Engineer: The target is an ArsR family transcriptional regulator from Hyphomicrobiales: MNFEEFSARDARLIMLKGLAREVDGALNETLLTALLRTFGHNRSRDYVRTQIRKLEELGAVTVTEAGSVLIASITRAGVDHVERRSVIEGVDRPSPGA

The starting antibody Fv, numbered sequentially along each chain, is: VH: EVQLVESGGGLVQPGGSLRLSCAASGFDFDNFSMNWVRQAPGKGLEWVGEIRSIYNGGTTHYAESVKGRFTISRDDSKNSLYLQMNSLKTEDTAVYYCARRPHSFLIKYAKGGGNDPWGQGTTVTVSS VL: DIVMTQTPLSLSVTPGQPASISCKSSQSLLFRYGINLLNWVLQKPGQSPQRLIYEASNRFSGVPDRFSGSGSGTDFTLKISRVEAEDVGVYYCMQDLRRPTFGQGTKLEIK

In silico complex, binder last:
């Protein structure tokens, strides 16, 4: 696994954790970009849009659009991964208890 | 420096109408669900209603005491929240506040969310 | 709707002494990650409400560390370790798991 794929798996986990903390389970691409930045992923909006689509492909989120803005909504599978009840290939594993 | 400034309060007769505005600045308004909360003279805080962000369908919900008489709307291009109040009653007399619904990302991860203030309020008096 | 019940409804406290306010909800406020969606708000005389505590136990920025929140599920407590004159006002608990609802308020006065 190269560094870019390792980094992307970490970014996808951070995004799922952020979504899971929301009562509505949803964040748009702008908020997800800001979230990733606070955890050291200073990436473009296009990078974030790519990760949102990858999470959709993995079944971890559903995606809707408001104009040109992507909105990610966490699925049950995404929540189960974050809470360590199952594993989604392509997302980093959450740390126990923390 | 999140800021919320309410306006449009005043004196109105029972059965009348009034439109309140809340001007937002210092944050990405369209990402947030917004609440109206009121406080009658000498009383506690009472939730009036909410409008959810467009990312959650933009739906509105109301307290039973105002349902059918009050309408919440927003204009994301103007960073503005509105409360249209129709068929006003004397029991609607209160200070009206706008407030963001707390957003977990805002509180934990975003810089501007540490304070998350309410507005200063605008007074509505319904009296003949 | 989730009913929020505060006790006591008023407190009279000598400066420097502790104060404690209880808040009970009619339903569990527990959400994911063990997070309780319970907030504490203070309204000082003549002012708009200000936020103190989120997620039951986390202080908002600028809130002194003499304020602490605790509890889980349906039972929550706000404590002030050493009451100061500036702490006078009405304290509300509020939940935002569902439609936001407030407790009745607890008026804190200096004896």
């Amino acid at each position: 696994m190269n560094f870019e794929e390792f980094s992307a798996r970490d970014a996808r986990l951070i995004m799922l954790k952020g979504l899971a903390r929301e009562v509505d389970g949803a964040l748009n691409e702008t908020l997800l970009t800001a979230l990733l930045r606070t955890f050291g992923h200073n990436r473009s909006r296009d990078y974030v849009r790519t990760q949102i689509r990858k999470l959709e492909e993995l079944g971890a989120v559903t995606v809707t659009e408001a104009g040109s803005v992507l909105i990610a909504s966490i699925t049950r599978a995404g929540v189960d991964h974050v809470e360590r009840r199952s594993v989604i290939e392509g997302v980093d594993r959450p740390s126990p208890g923390a | 420096e999140v800021q919320l400034v309410e306006s449009g309060g005043g004196l109105v007769q029972p059965g009348g109408s009034l439109r309140l505005s809340c001007a937002a600045s210092g944050f990405d308004f369209d990402n947030f669900s917004m609440n109206w909360v009121r406080q009658a003279p000498g009383k506690g805080l009472e939730w009036v209603g909410e409008i959810r962000s467009i990312y959650n369908g933009g739906t509105t919900h109301y307290a039973e005491s105002v349902k059918g008489r009050f309408t919440i709307s927003r204009d994301d291009s103007k960073n503005s929240l509105y409360l249209q109040m129709n068929s006003l009653k004397t029991e609607d007399t209160a200070v009206y506040y706008c407030a963001r619904r707390p957003h977990s990302f805002l509180i934990k991860y975003a810089k501007g969310g540490g304070n998350d203030p309410w507005g200063q309020g605008t007074t509505v008096t319904v009296s003949s | 709707d989730i009913v929020m019940t505060q006790t006591p409804l008023s407190l009279s406290v000598t400066p420097g002494q502790p104060a404690s306010i209880s808040c009970k909800s009619s339903q569990s406020l527990l959400f994911r990650y063990g997070i309780n969606l319970l907030n504490w708000v203070l309204q000082k005389p003549g002012q708009s409400p200000q936020r103190l505590i989120y997620e039951a136990s986390n202080r908002f920025s600028g809130v002194p560390d003499r304020f602490s929140g605790s509890g889980s599920g349906t039972d929550f407590t706000l404590k002030i370790s050493r009451v100061e004159a500036e702490d006078v006002g009405v304290y509300y608990c509020m939940q935002d798991l569902r439609r936001p609802t407030f407790g009745q308020g607890t008026k804190l006065e200096i004896k």

Analyst: All structures and binding effects here are computed estimates that would need confirming by experiment.

Engineer: With H: and L: marking the binder's heavy and light chains, and target residues unprefixed, is L:F31M+L:R32S a downgrade from the start?

Analyst: Yes, a predicted downgrade. In CDR-L1, L:F31 rests against E22 and V23, while L:R32 touches A20 and V79 and hydrogen-bonds to the A20 backbone. The variant has no reliable pose, and neither mutation can be blamed alone. The start remains the incumbent.

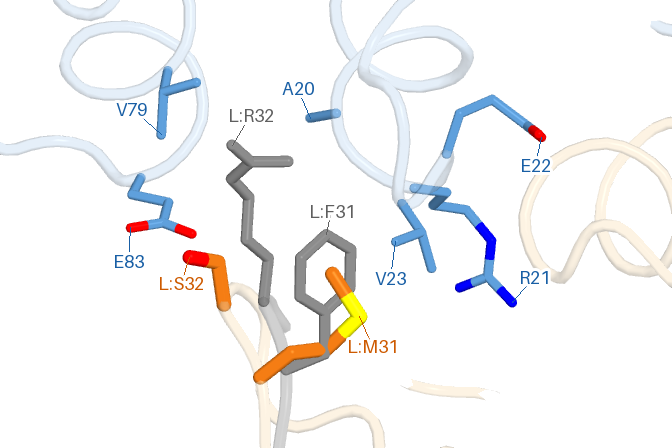
L:F31M+L:R32S overlaid on the incumbent's pose near A20, E22, V23 and V79, with old side chains gray, new ones orange and target residues blue. Here and below, any dashes link polar atoms that lie close in one sampled model; the text follows the consensus of the predictions, so the two can differ.

Engineer: Describe the binding consequence of H:Y55R.

Analyst: Decline, as predicted. H:Y55 in CDR-H2 lies across the strand residues N28, A66, V69 and I71. Arginine's placement is uncertain, but this largely nonpolar patch probably suits a ring better than a flexible, charged chain.

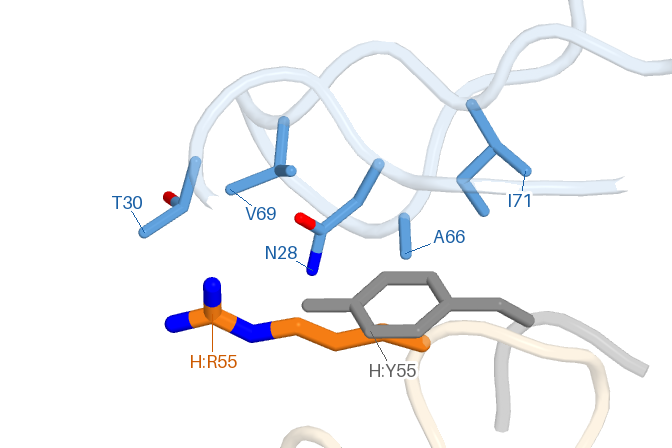
H:Y55R overlaid on the incumbent's pose near N28, A66, V69 and I71.

Engineer: Does L:R32L weaken the interaction?

Analyst: Yes, it is expected to. No dependable pose emerges. Leucine could offer nonpolar contact to A20 and V79, but its side chain cannot replace arginine's hydrogen bond to the target backbone, which may explain the loss.

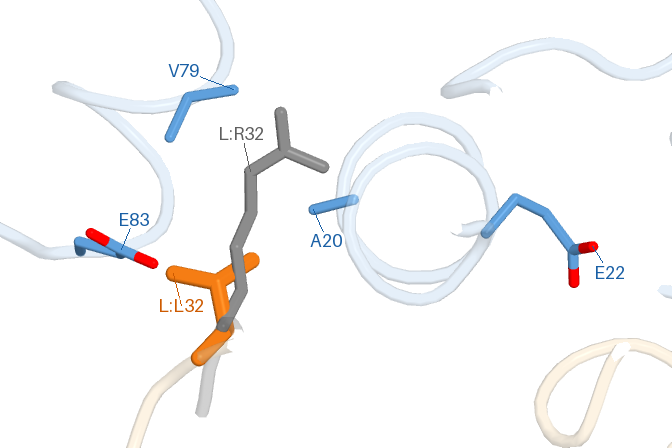
L:R32L overlaid on the incumbent's pose near A20, E22 and V79.

Engineer: Were the binder to carry L:E55A, how would it fare?

Analyst: Likely worse than the incumbent. L:E55 in CDR-L2 forms a salt bridge with R21. The variant's geometry is unsettled, but alanine has neither the charge nor the reach to keep that pairing.

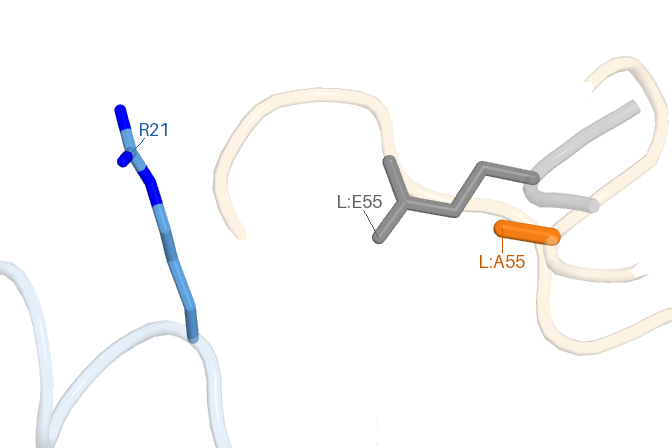
L:E55A beside the target's R21.

Engineer: Should L:F31H count as a downgrade?

Analyst: Yes, a computed downgrade. Histidine keeps a ring but is smaller and more polar, so it may cover E22 and V23 less well. Without a trustworthy pose, that remains an inference.

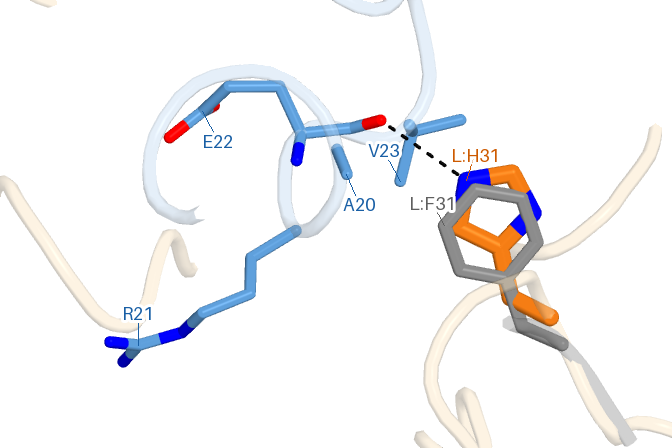
L:F31H with A20, R21, E22 and V23.

Engineer: Sum up the effect of H:N31L+L:F31I.

Analyst: A predicted decline. H:N31 in CDR-H1 hydrogen-bonds to N28 and touches the target's L31. This step removes both its amide and the L:F31 ring. The new contacts are uncertain, and either change could be responsible.

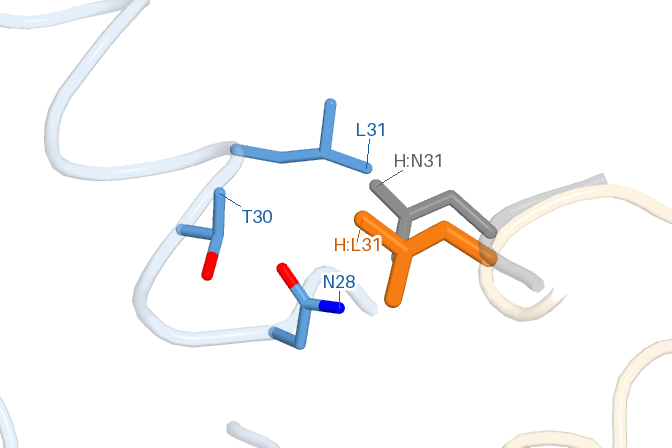
H:N31L overlaid on the incumbent's pose near the target's N28, T30 and L31.

Engineer: Does H:F105R loosen the complex?

Analyst: Yes, modelled binding weakens. H:F105 in CDR-H3 leans on the helix residue L35 and has a backbone hydrogen bond with E22. Arginine cannot be placed with confidence, but its charge is presumably a poor match for leucine.

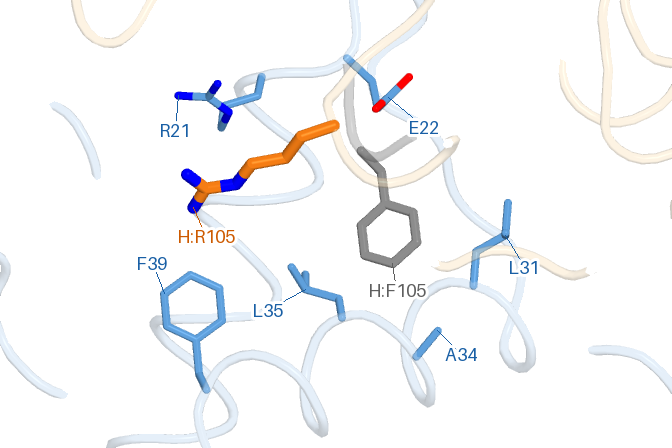
H:F105R among the target's E22, L31, A34, L35 and F39.

Engineer: How would a binder with L:Y33H fare?

Analyst: Likely on par with the incumbent. Tyrosine contacts A20, R21 and V82, whereas histidine keeps A20 and V82 and trades R21 for E83. The exchange appears even, so the starting design stays.

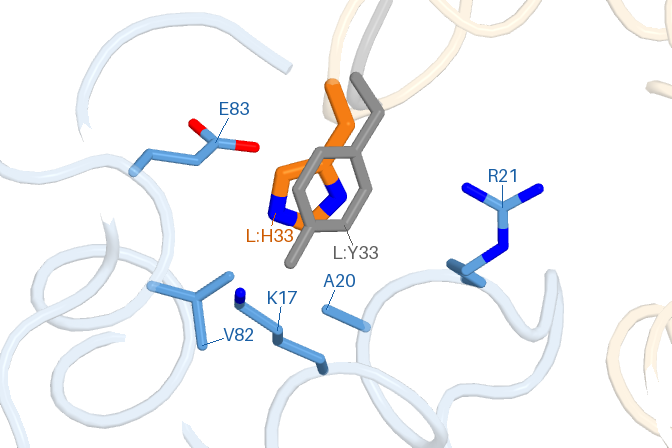
L:Y33H with A20, R21, V82 and E83.

Engineer: Is H:N56H+H:H103P a downgrade?

Analyst: No, a large predicted upgrade, and both mutations carry forward. H:N56 hydrogen-bonds to D24, while its replacement settles against A26 and L27. H:H103 hydrogen-bonds to E22, while proline meets the target's L31. H:F32 also reaches that leucine and H:N31 gains T30, though L:I35 loses R21 and L:L37 loses V23. Better packing around the target's L27 and L31 may outweigh those losses, and proline may stiffen CDR-H3, but neither mutation can be credited alone.

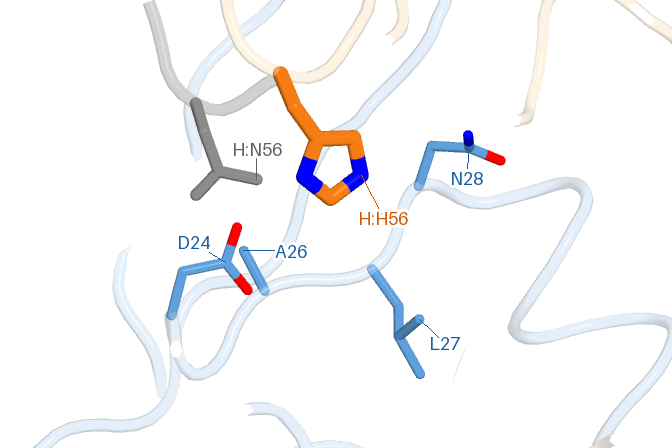
H:N56H with the target's D24, A26, L27 and N28.

Engineer: Briefly, what does H:N31F+L:F31L do to binding?

Analyst: A steep decline is predicted against the new incumbent. Phenylalanine cannot make the H:N31 side chain's hydrogen bond to N28, and leucine lacks the flat face L:F31 offers E22 and V23. No reliable pose helps separate the effects.

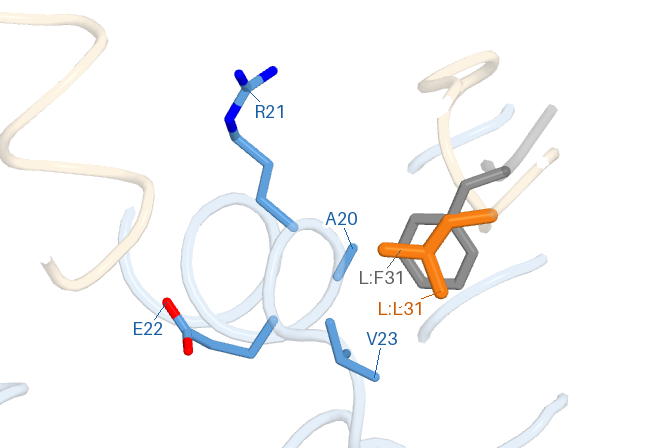
L:F31L with A20, R21, E22 and V23.

Engineer: Does H:P103F weaken the interaction?

Analyst: No, computed binding is essentially unaffected. Phenylalanine keeps the target's L31 and adds E22 and L27, while H:H56 gains contact with D24 and a hydrogen bond to the A26 backbone. However, H:N31 loses T30 and H:F32 loses the target's L31. These shifts seem to cancel, and proline stays.

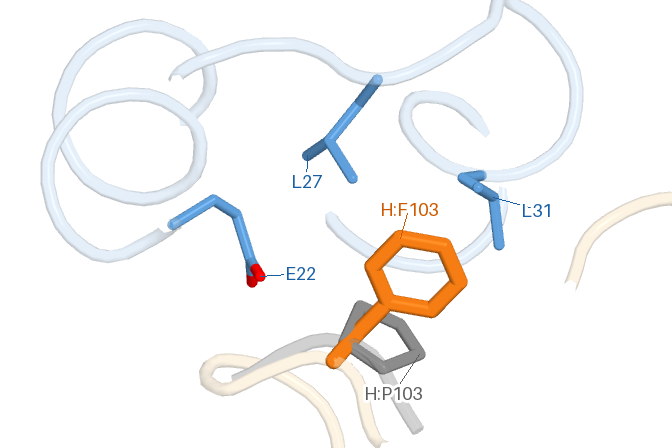
H:P103F with the target's E22, L27 and L31.

Engineer: Were the binder to carry L:R32E, how would it compare?

Analyst: Likely far worse. In this incumbent, L:R32 hydrogen-bonds to the backbone of both A20 and E22. Glutamate loses those bonds and the packing against A20 and V79, and its negative charge sits near E83, where repulsion probably adds to the cost.

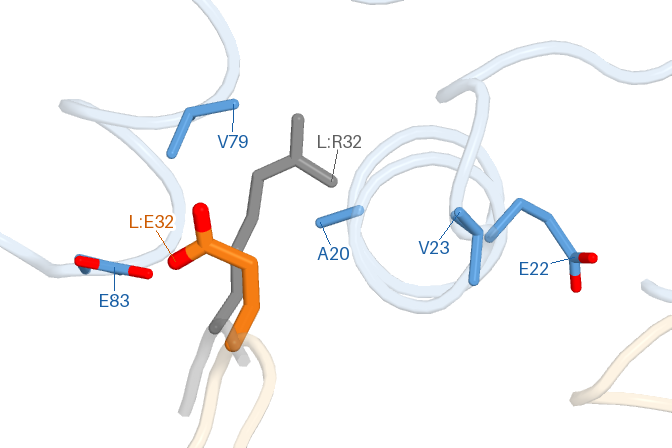
L:R32E with A20, E22, V79 and E83.

Engineer: Should L:R32Y be considered a downgrade?

Analyst: Yes, a large one by prediction. Its pose is uncertain, but a rigid ring with a hydroxyl probably cannot bridge the A20 and E22 backbone as arginine does.

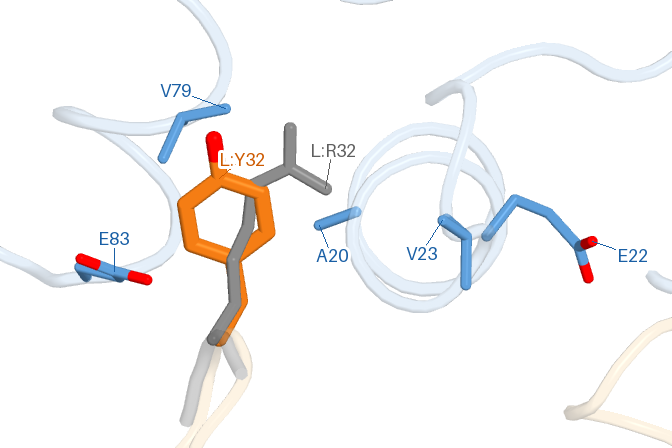
L:R32Y with A20, E22, V79 and E83.

Engineer: Give me a word for H:N31L on its own.

Analyst: Decline is the prediction. Leucine still touches T30 but loses the N28 hydrogen bond and contact with the target's L31. Elsewhere, the backbone hydrogen bond between L:Y33 and E83 disappears. A small polar side chain seems the better fit beside N28.

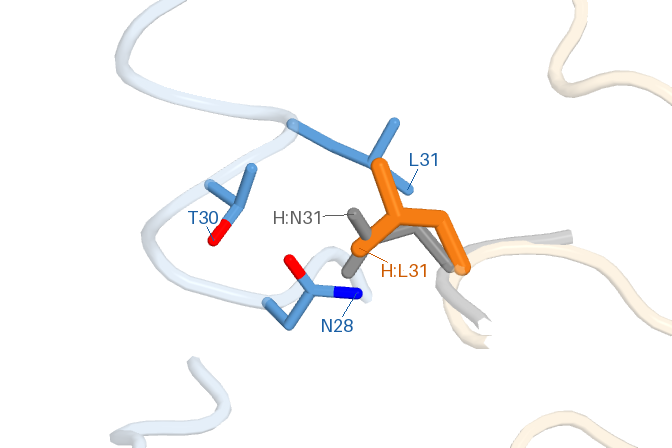
H:N31L with the target's N28, T30 and L31.

Engineer: Does L:F31Y weaken binding?

Analyst: Yes, predicted binding falls sharply. Tyrosine keeps V23 and adds hydrogen bonds to the E22 and V23 backbone. Yet it stops packing against E22, L:R32 loses its bond to the E22 backbone, and L:Y33 loses R21. The hydroxyl may disturb its neighbours, though the contacts hardly explain so large a drop.

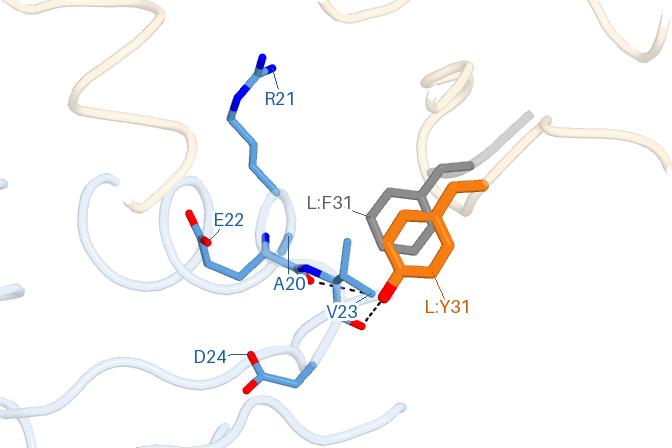
L:F31Y with R21, E22, V23 and D24.

Engineer: How would L:Y33L fare against the incumbent?

Analyst: Likely better, and it becomes the new incumbent. Leucine retains A20, V82 and the backbone hydrogen bond with E83. It gives up R21, which L:I35 now touches. A compact nonpolar side chain may fit between A20 and V82 more comfortably. The L:I35 contact is not explanation enough, since it also appears in poorer variants.

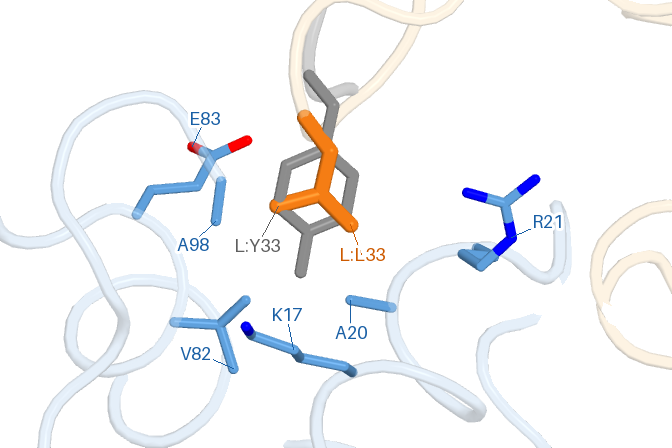
L:Y33L with A20, R21, V82 and E83.

Engineer: Is H:R52Q+H:P103N a downgrade from that design?

Analyst: Yes, a modelled downgrade. H:R52, salt-bridged to D24 at the start, now only grazes it, as does glutamine. H:N103 swaps proline's contact with the target's L31 for a hydrogen bond to E22. H:R101 gains a salt bridge to D24, but H:H56 loses its hydrogen bond there and H:S104 loses its bond to R21. Lost nonpolar packing is a plausible cause, although the pair leaves that open.

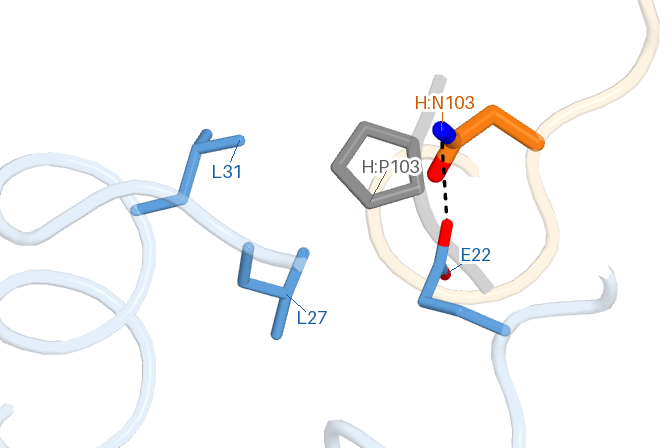
H:P103N with the target's E22, L27 and L31.

Engineer: In short, what follows from H:N31H+H:F105G?

Analyst: An expected decline, so the incumbent stays. Histidine hydrogen-bonds to T30 instead of N28. Glycine removes a ring that by now covers the target's L27, L31, A34 and L35, and it merely brushes L35, T38 and F39. H:L106 picks up L35, but H:Y55 loses N28, and the hydrogen bonds from H:H56 to D24 and H:S104 to R21 go. Either mutation could contribute.

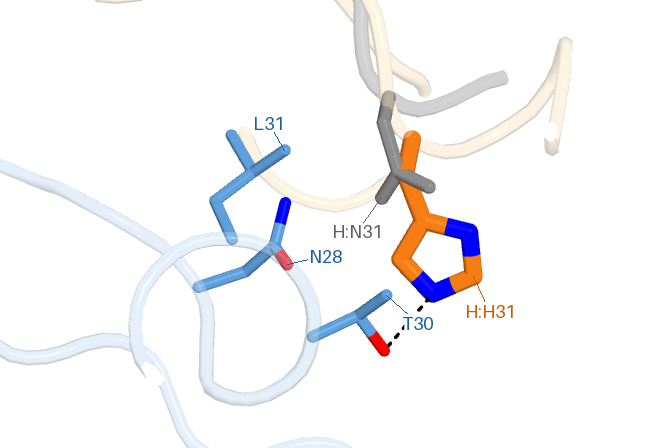
H:N31H with the target's N28, T30 and L31.

Engineer: Which design ranks highest overall?

Analyst: The one carrying H:N56H+H:H103P+L:Y33L, predicted to be far better than the start, with a confidently modelled interface: VH: EVQLVESGGGLVQPGGSLRLSCAASGFDFDNFSMNWVRQAPGKGLEWVGEIRSIYHGGTTHYAESVKGRFTISRDDSKNSLYLQMNSLKTEDTAVYYCARRPPSFLIKYAKGGGNDPWGQGTTVTVSS VL: DIVMTQTPLSLSVTPGQPASISCKSSQSLLFRLGINLLNWVLQKPGQSPQRLIYEASNRFSGVPDRFSGSGSGTDFTLKISRVEAEDVGVYYCMQDLRRPTFGQGTKLEIK

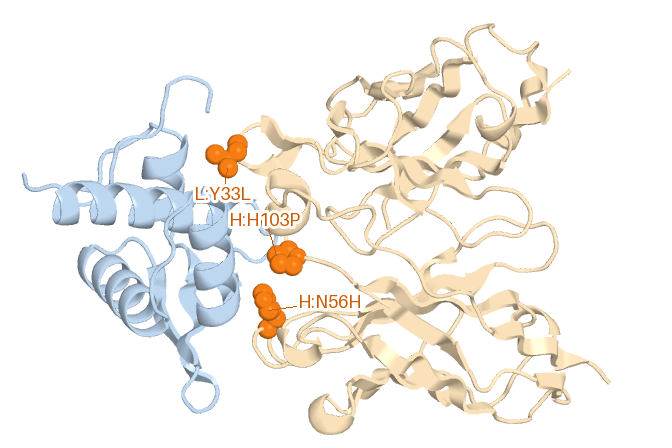
The whole final complex, with the target pale blue, the binder pale orange and the side chains of H:N56H+H:H103P+L:Y33L as orange spheres.

Engineer: What does this target want from a binder?

Analyst: On the heavy chain, the predictions favor aromatic rings at H:Y55, over A66, V69 and I71, and at H:F105, over the leucine-rich patch around A34. They favor H:H56 by D24 and A26 together with a nonpolar residue at H:103, where proline and phenylalanine do about equally well, and a small amide at H:N31 for N28.

On the light chain, they favor an unsubstituted ring at L:F31 against E22 and V23, arginine at L:32 for the A20 and E22 backbone, leucine at L:33 against A20 and V82, and the negative charge of L:E55 opposite R21.

They disfavor arginine on the heavy chain's nonpolar patches, an acid at L:32 near E83, and replacing the polar anchors with nonpolar side chains. Even added hydrogen bonds, as with L:F31Y, can come with weaker predicted binding when neighbouring contacts are lost.